Interviewer: The target is a GST N-terminal domain-containing protein from Alphaproteobacteria: MPDMSTAPVLYSFRRCPYAMRARLALVASQTECVVREIRLAAKPEAMLAASPKGTVPVLVLPDNIVLDESLDIMRWAESVRSSVYE

The starting minibinder is: DPNLVDEVFRAFIKPLANVDPKNPEELLKPEIKIIKRVVAEAPKFSKKDRKKLLKIFKKFFKTFKDGFEDDEDDKELQKLFKEMMKLIKKFEQ

This is the structural model for those sequences.
Amino acid sequence: MPDMSTAPVLYSFRRCPYAMRARLALVASQTECVVREIRLAAKPEAMLAASPKGTVPVLVLPDNIVLDESLDIMRWAESVRSSVYE
Amino acid sequence: DPNLVDEVFRAFIKPLANVDPKNPEELLKPEIKIIKRVVAEAPKFSKKDRKKLLKIFKKFFKTFKDGFEDDEDDKELQKLFKEMMKLIKKFEQ
């Protein structure tokens, strides 16, 4: 079984439309990631350390690159898919 | 055409960037349109590819349903969920 410690981590709130858009893009690109469902009243310290903005979605890549805008996550997901087929 | 499944996945991503995500109908309608086209073209896909696509369609439906579960009195949204479920069931056959 692959080691998921090298997988991207997505901080998400189920009902947040921007986080949902990011989840959909990651599903469509077949990107394996660990989804961390958060509580808005108790945001994880790891999320806040990665993104001081403190809003979902936050995608943390294995090399600690952080994408904390849903459109940036979607562009990343699309670019990962494109580079596989170039 | 070297990879029809990838063309479908790429088609799912593009509309998501171009709509207001706060409006669930604007998120759902383009995706339903894509699924409808894939269902109509189901014979083009191998059994392996249909299984892969079905898995993604179910994940899409669950993601949408979970995100808007509390909007049960939105008639248009519930109609779209019912349409998406029908398409998924048809594709699974």

Designer: All structures and effects here come from computational prediction and may not reflect real binding.

Interviewer: The first trial is A17M, in the binder's first helix. The alanine only grazes target R21, L71 and M74. Should this variant bind worse than the start?

Designer: No, it should bind better, and becomes the running best. Methionine packs against target L71, M74 and R75. Its long, flexible, nonpolar side chain probably fills space that alanine leaves empty.

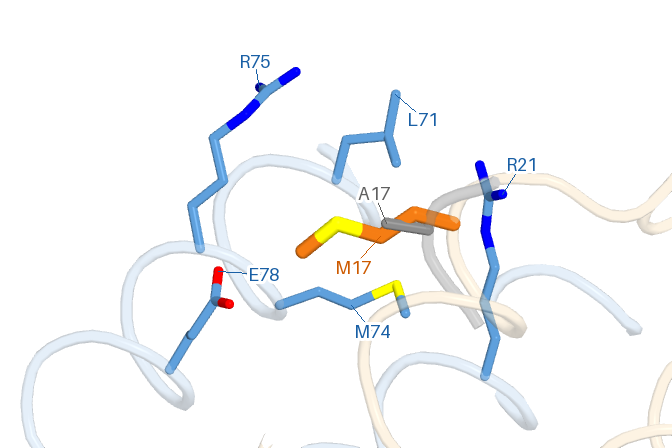
A17M near target R21, L71, M74, R75 and E78, with the old side chain gray, the new orange and target residues blue. Throughout, dashed lines are the polar contacts of just the one model drawn; only those that persist from model to model count as bonds in the text.

Interviewer: Should I prioritize K14R with F60L? Binder K14 brushes target E78, while F60, in helix 3, rests on target L24, V27 and A28.

Designer: There's no particular reason to; predicted binding is about unchanged. The arginine forms a salt bridge with E78, while leucine keeps only V27. A gain and a loss may cancel.

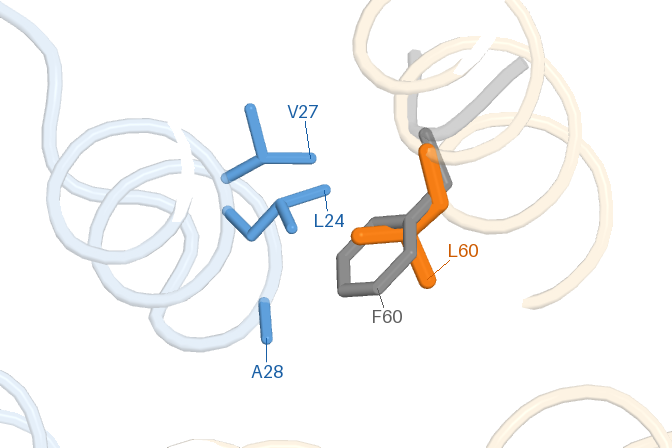
F60L beside target L24, V27 and A28.

Interviewer: Would M17Q, L27F and K59V together grip more firmly? Binder M17 lies against target L71, M74 and R75, L27 skims P17, M20 and R21, and K59 touches V27.

Designer: No, about as firmly, in the model. Glutamine keeps L71 and M74, phenylalanine packs against target M20 and R21, and valine retains V27. Length may let glutamine partly substitute for methionine.

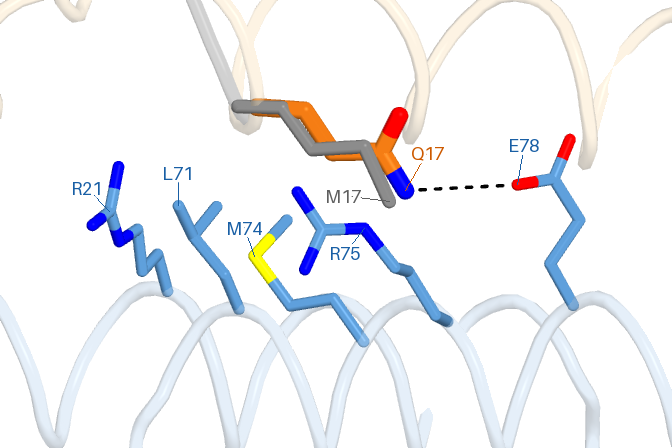
M17Q with target R21, L71, M74, R75 and E78.

Interviewer: Which way do K52R and G67E, both in helix 3, push binding? The lysine leans on target Y85, and the glycine hardly reaches target R14, R15 and M20.

Designer: Downward, by prediction, even though glutamate touches target M20 and forms a salt bridge with R23. The new arginine sits near target R81, so repulsion may contribute, but neither mutation is tested alone.

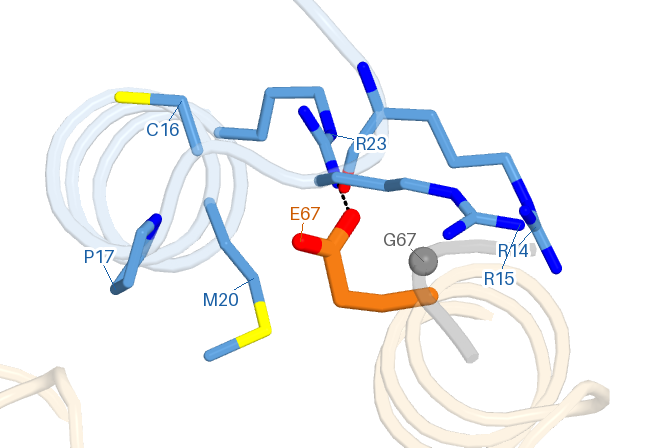
G67E among target R14, R15, C16, P17, M20 and R23.

Interviewer: With L27D, K52Q and I56A, does the binder hold on as well? L27, in helix 2, skims target P17, M20 and R21; K52 meets Y85, and I56 meets Q30.

Designer: No, it is predicted to hold far less well, and no reliable bound arrangement emerges. Replacing leucine with a charge and trimming isoleucine could undermine the interface or the binder's own fold.

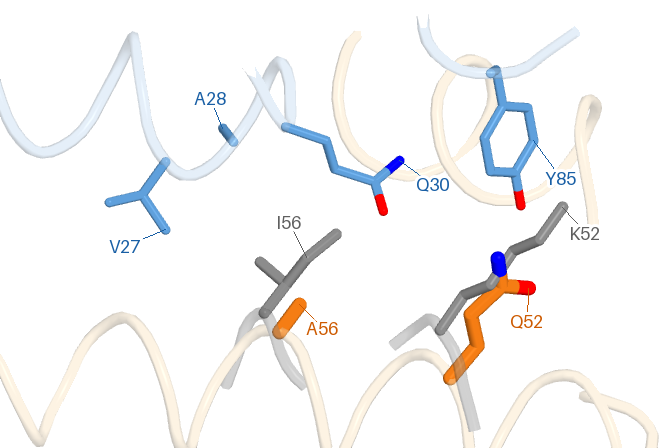
K52Q and I56A, overlaid on the earlier design's pose, near target V27, A28, Q30 and Y85.

Interviewer: Should F60I bind worse than the running best? It replaces the ring covering target L24, V27 and A28.

Designer: No, it should bind about the same. Isoleucine keeps only L24, while the binder's first helix adds contacts with target M74 and E78. A smaller hydrophobic residue seems sufficient here.

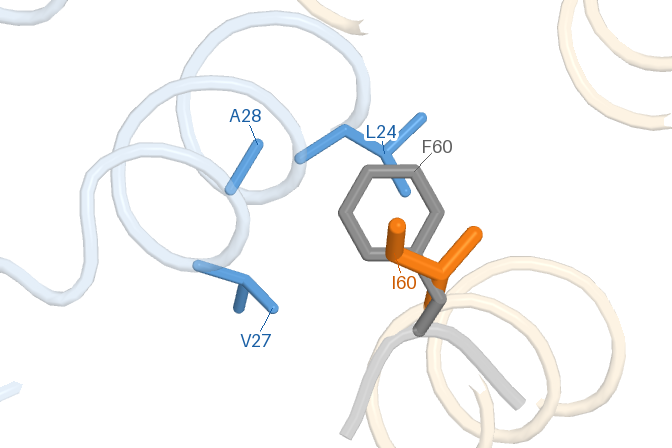
F60I beside target L24, V27 and A28.

Interviewer: Is D6N with F9L a priority? In helix 1, D6 forms a salt bridge with target R81, and F9 touches Q30.

Designer: Not especially; expected binding stays level. Asparagine finds no lasting partner, while leucine meets target A28 and Q30. That salt bridge looks dispensable, at least in this pairing.

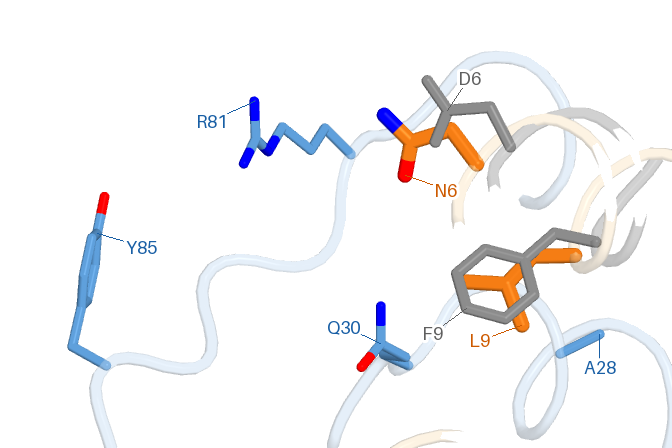
F9L and D6N near target A28, Q30, R81 and Y85.

Interviewer: Would F9Y, L16V and F60Y tighten the hold? F9 touches target Q30, and F60 covers L24, V27 and A28. L16 packs against L24 and M74, with a backbone hydrogen bond to R21.

Designer: No, the predicted hold loosens. Binder Y9 moves to target A28, E78 and R81, and Y60 keeps phenylalanine's partners. Valine preserves the backbone bond but loses leucine's packing. That loss may matter, as may putting a hydroxyl against a nonpolar patch.

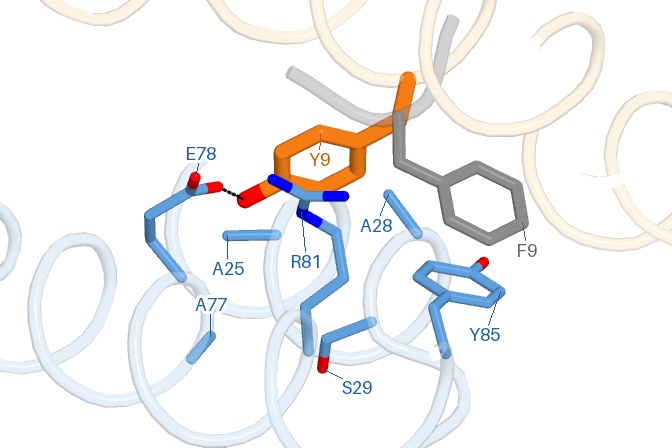
F9Y with target A25, A28, S29, A77, E78, R81 and Y85.

Interviewer: Where does D70M take binding? This loop aspartate only just reaches target R15.

Designer: Nowhere; the prediction stays put. Methionine makes no consistent contact, so its hydrophobic surface probably goes unused.

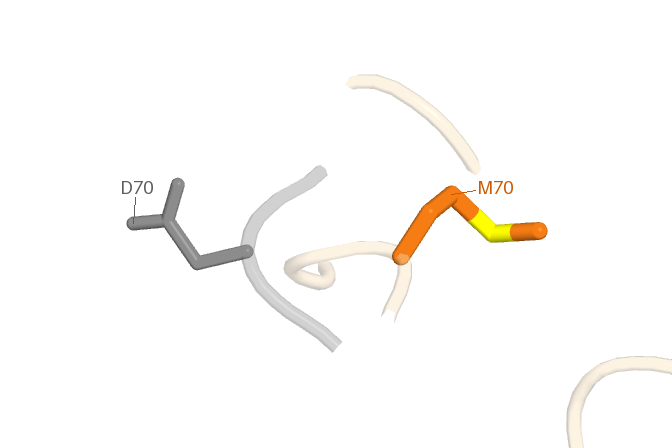
D70M, with the old binder overlaid on the new pose and no target residue near enough to draw.

Interviewer: Does the hold survive P2F with K22E? Binder P2 has no regular partner, and loop residue K22 brushes target P17 and Y18.

Designer: Yes, it should hold just as well. Phenylalanine finds no partner either. Glutamate packs against P17 and Y18 and hydrogen-bonds to Y18, but a bond at the rim may gain little over one with water.

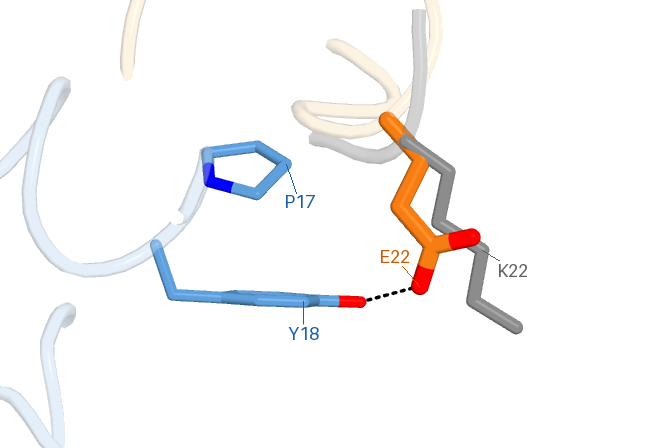
K22E beside target P17 and Y18.

Interviewer: Should L16R with M17K bind worse? Between them, the old residues pack against target L24, L71, M74 and R75, and L16's backbone bonds to R21.

Designer: Yes, far worse in the prediction, with no trustworthy placement on the target. Two positive charges likely suit this hydrophobic patch poorly, especially with target R21 and R75 nearby.

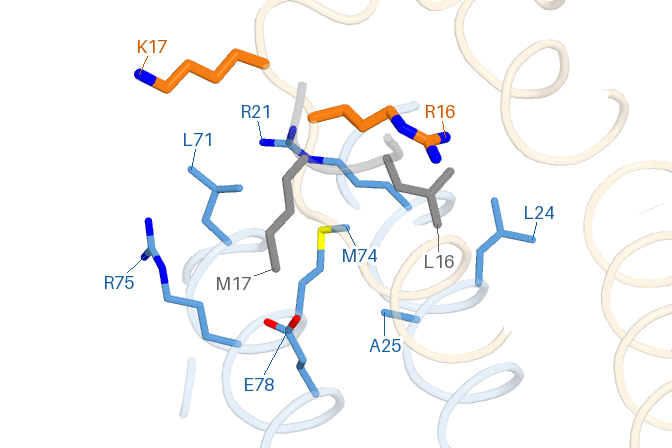
L16R and M17K, overlaid on the earlier design's pose, near target R21, L24, A25, L71, M74, R75 and E78.

Interviewer: Should I favor K14L? The lysine makes glancing contact with target E78.

Designer: There's no reason to; modelled binding hardly moves. Leucine also just brushes E78, suggesting this position contributes little.

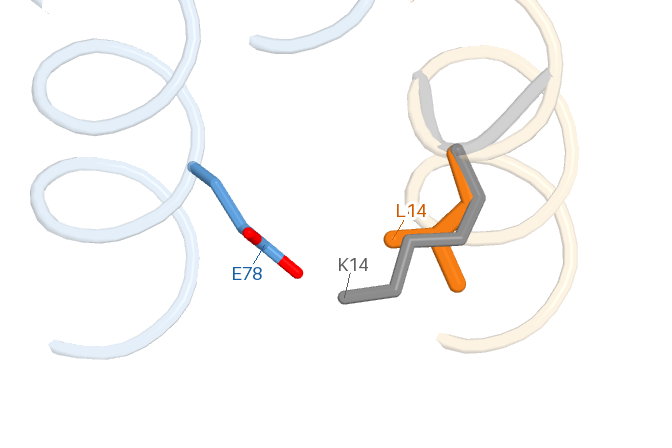
K14L near target E78.

Interviewer: Would D6N with E31L hold more firmly? D6 pairs with target R81, while E31, in helix 2, has no steady partner.

Designer: Yes, more firmly by prediction, making this the running best, with M17 retained. Asparagine hydrogen-bonds to target R81 and touches Y85. Leucine reaches target L24, and binder L27 settles against P17 and R21. Since D6N with F9L changed little, I suspect the added hydrophobic packing, though E31L isn't isolated.

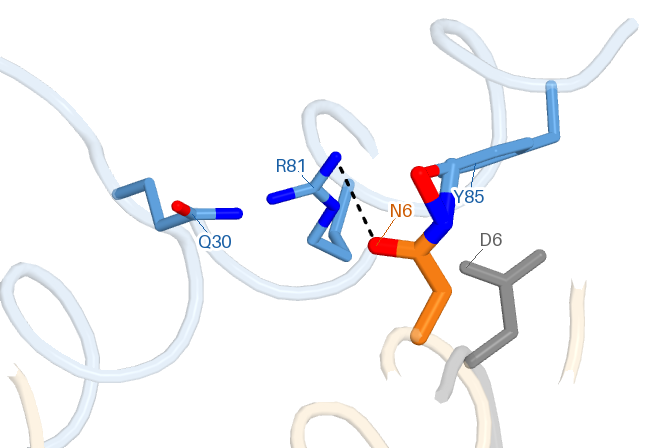
D6N with target Q30, R81 and Y85.

Interviewer: In which direction do I56V and K79A move binding? I56 rests on target Q30; K79, in helix 4, makes no stable contact.

Designer: Neither; computed binding stays about level. Valine only grazes target V27 and Q30, alanine stays out of contact, and hydrogen bonds to target R21 and R81 drop away. The contacts don't explain why this costs so little.

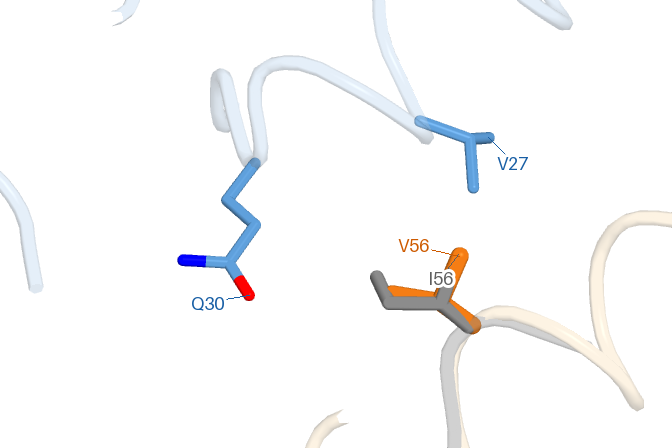
I56V near target V27 and Q30.

Interviewer: Does F60Q hold on as well? The phenylalanine still covers target L24, V27 and A28.

Designer: No, it is expected to hold less well. Glutamine touches L24 and V27 and hydrogen-bonds to L24's backbone, but loses A28, and binder L27 loses its packing. Since isoleucine was tolerated with fewer contacts, polarity is the likelier problem.

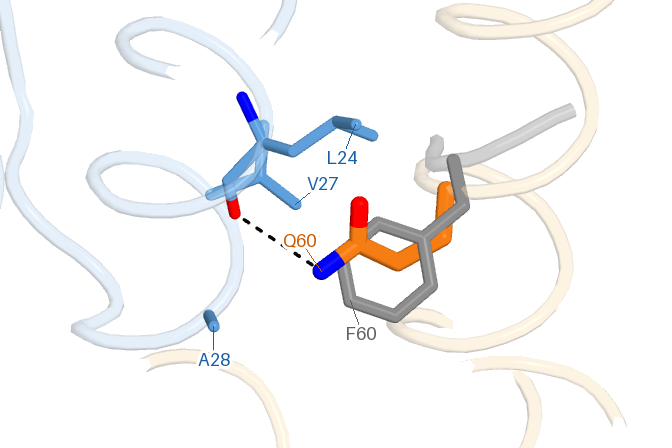
F60Q beside target L24, V27 and A28.

Interviewer: Should N3R, R10W and L16E bind worse than the running best? Binder N3 has no steady partner, R10 skims target R81 and S82, and L16 meets L24 and bonds to R21 through its backbone.

Designer: Yes, they should bind far worse. Arginine reaches target Y85, and tryptophan spreads over A25, A28, A77, E78 and R81. But glutamate merely brushes R21, and both it and binder L31 are off L24. Uncovering L24 may be the cost, though the bulky tryptophan could also disturb the fit.

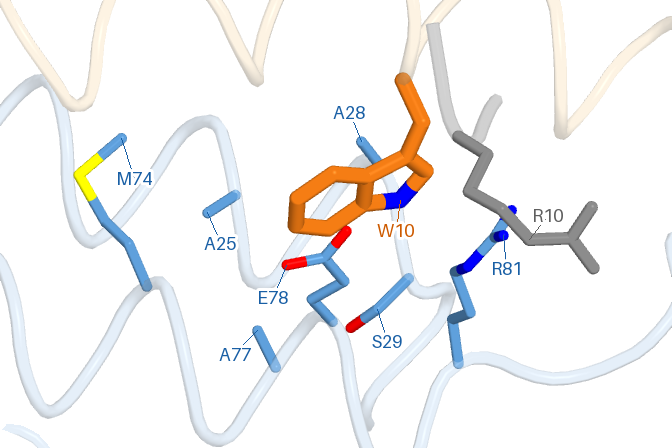
R10W among target A25, A28, S29, M74, A77, E78 and R81.

Interviewer: Should I prioritize F9L, T63I and K75P? F9 touches target A28 and Q30, T63 in helix 3 touches M20 and L24, and K75 in helix 4 has no regular partner.

Designer: Yes, predicted binding rises, and all three carry forward. Leucine keeps Q30, proline stays off the target, and isoleucine packs against target M20, R23 and L24. Binder D70 also forms a salt bridge with target R15. Exchanging threonine's hydroxyl for hydrocarbon plausibly suits this patch, but no mutation can be credited alone.

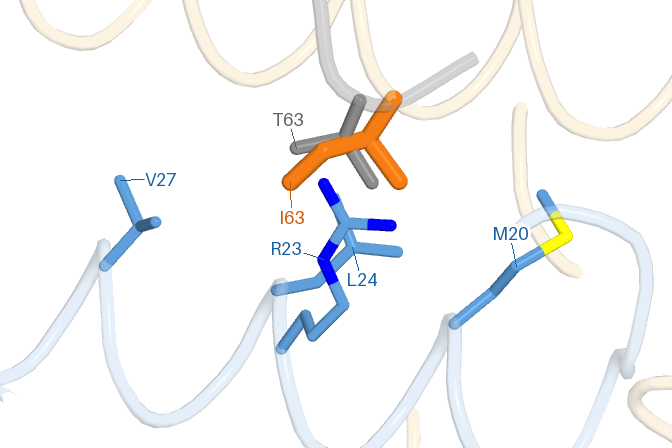
T63I with target M20, R23, L24 and V27.

Interviewer: Which design is best overall?

Designer: That last one, carrying D6N, F9L, M17 from A17M, E31L, T63I and K75P. It is predicted to bind far better than the start: DPNLVNEVLRAFIKPLMNVDPKNPEELLKPLIKIIKRVVAEAPKFSKKDRKKLLKIFKKFFKIFKDGFEDDEDDPELQKLFKEMMKLIKKFEQ

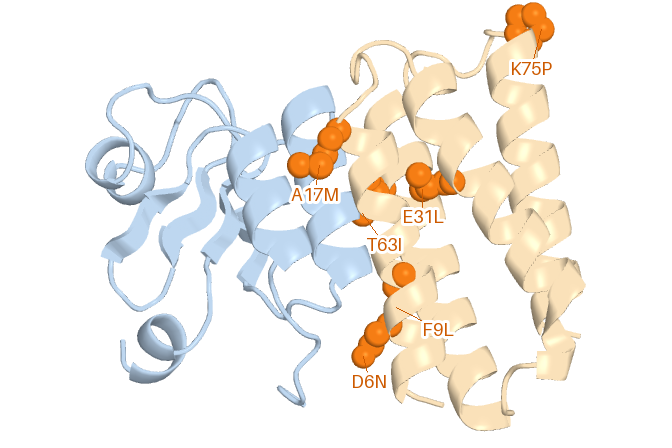
The final complex, with the target pale blue, the binder pale orange and side chains differing from the start as orange spheres.

Interviewer: What does this target want from a binder?

Designer: The predictions favor hydrophobic coverage of two neighboring helices. On one, target M20, L24, V27 and A28 take binder L16, F60, I63, F64 and F68, with I13 alongside. On the other, target L71, M74 and R75 suit a long, uncharged residue at binder position 17, with methionine the best supported. Position 60 accepts phenylalanine or isoleucine, and leucine at 31 may help.

They argue against glutamine at 60 and, less certainly because other mutations came along, against charges at 16, 17 or 27. Every variant replacing L16 fares worse. Extra salt bridges and hydrogen bonds at the rim bring no dependable predicted gain, so nonpolar packing comes first.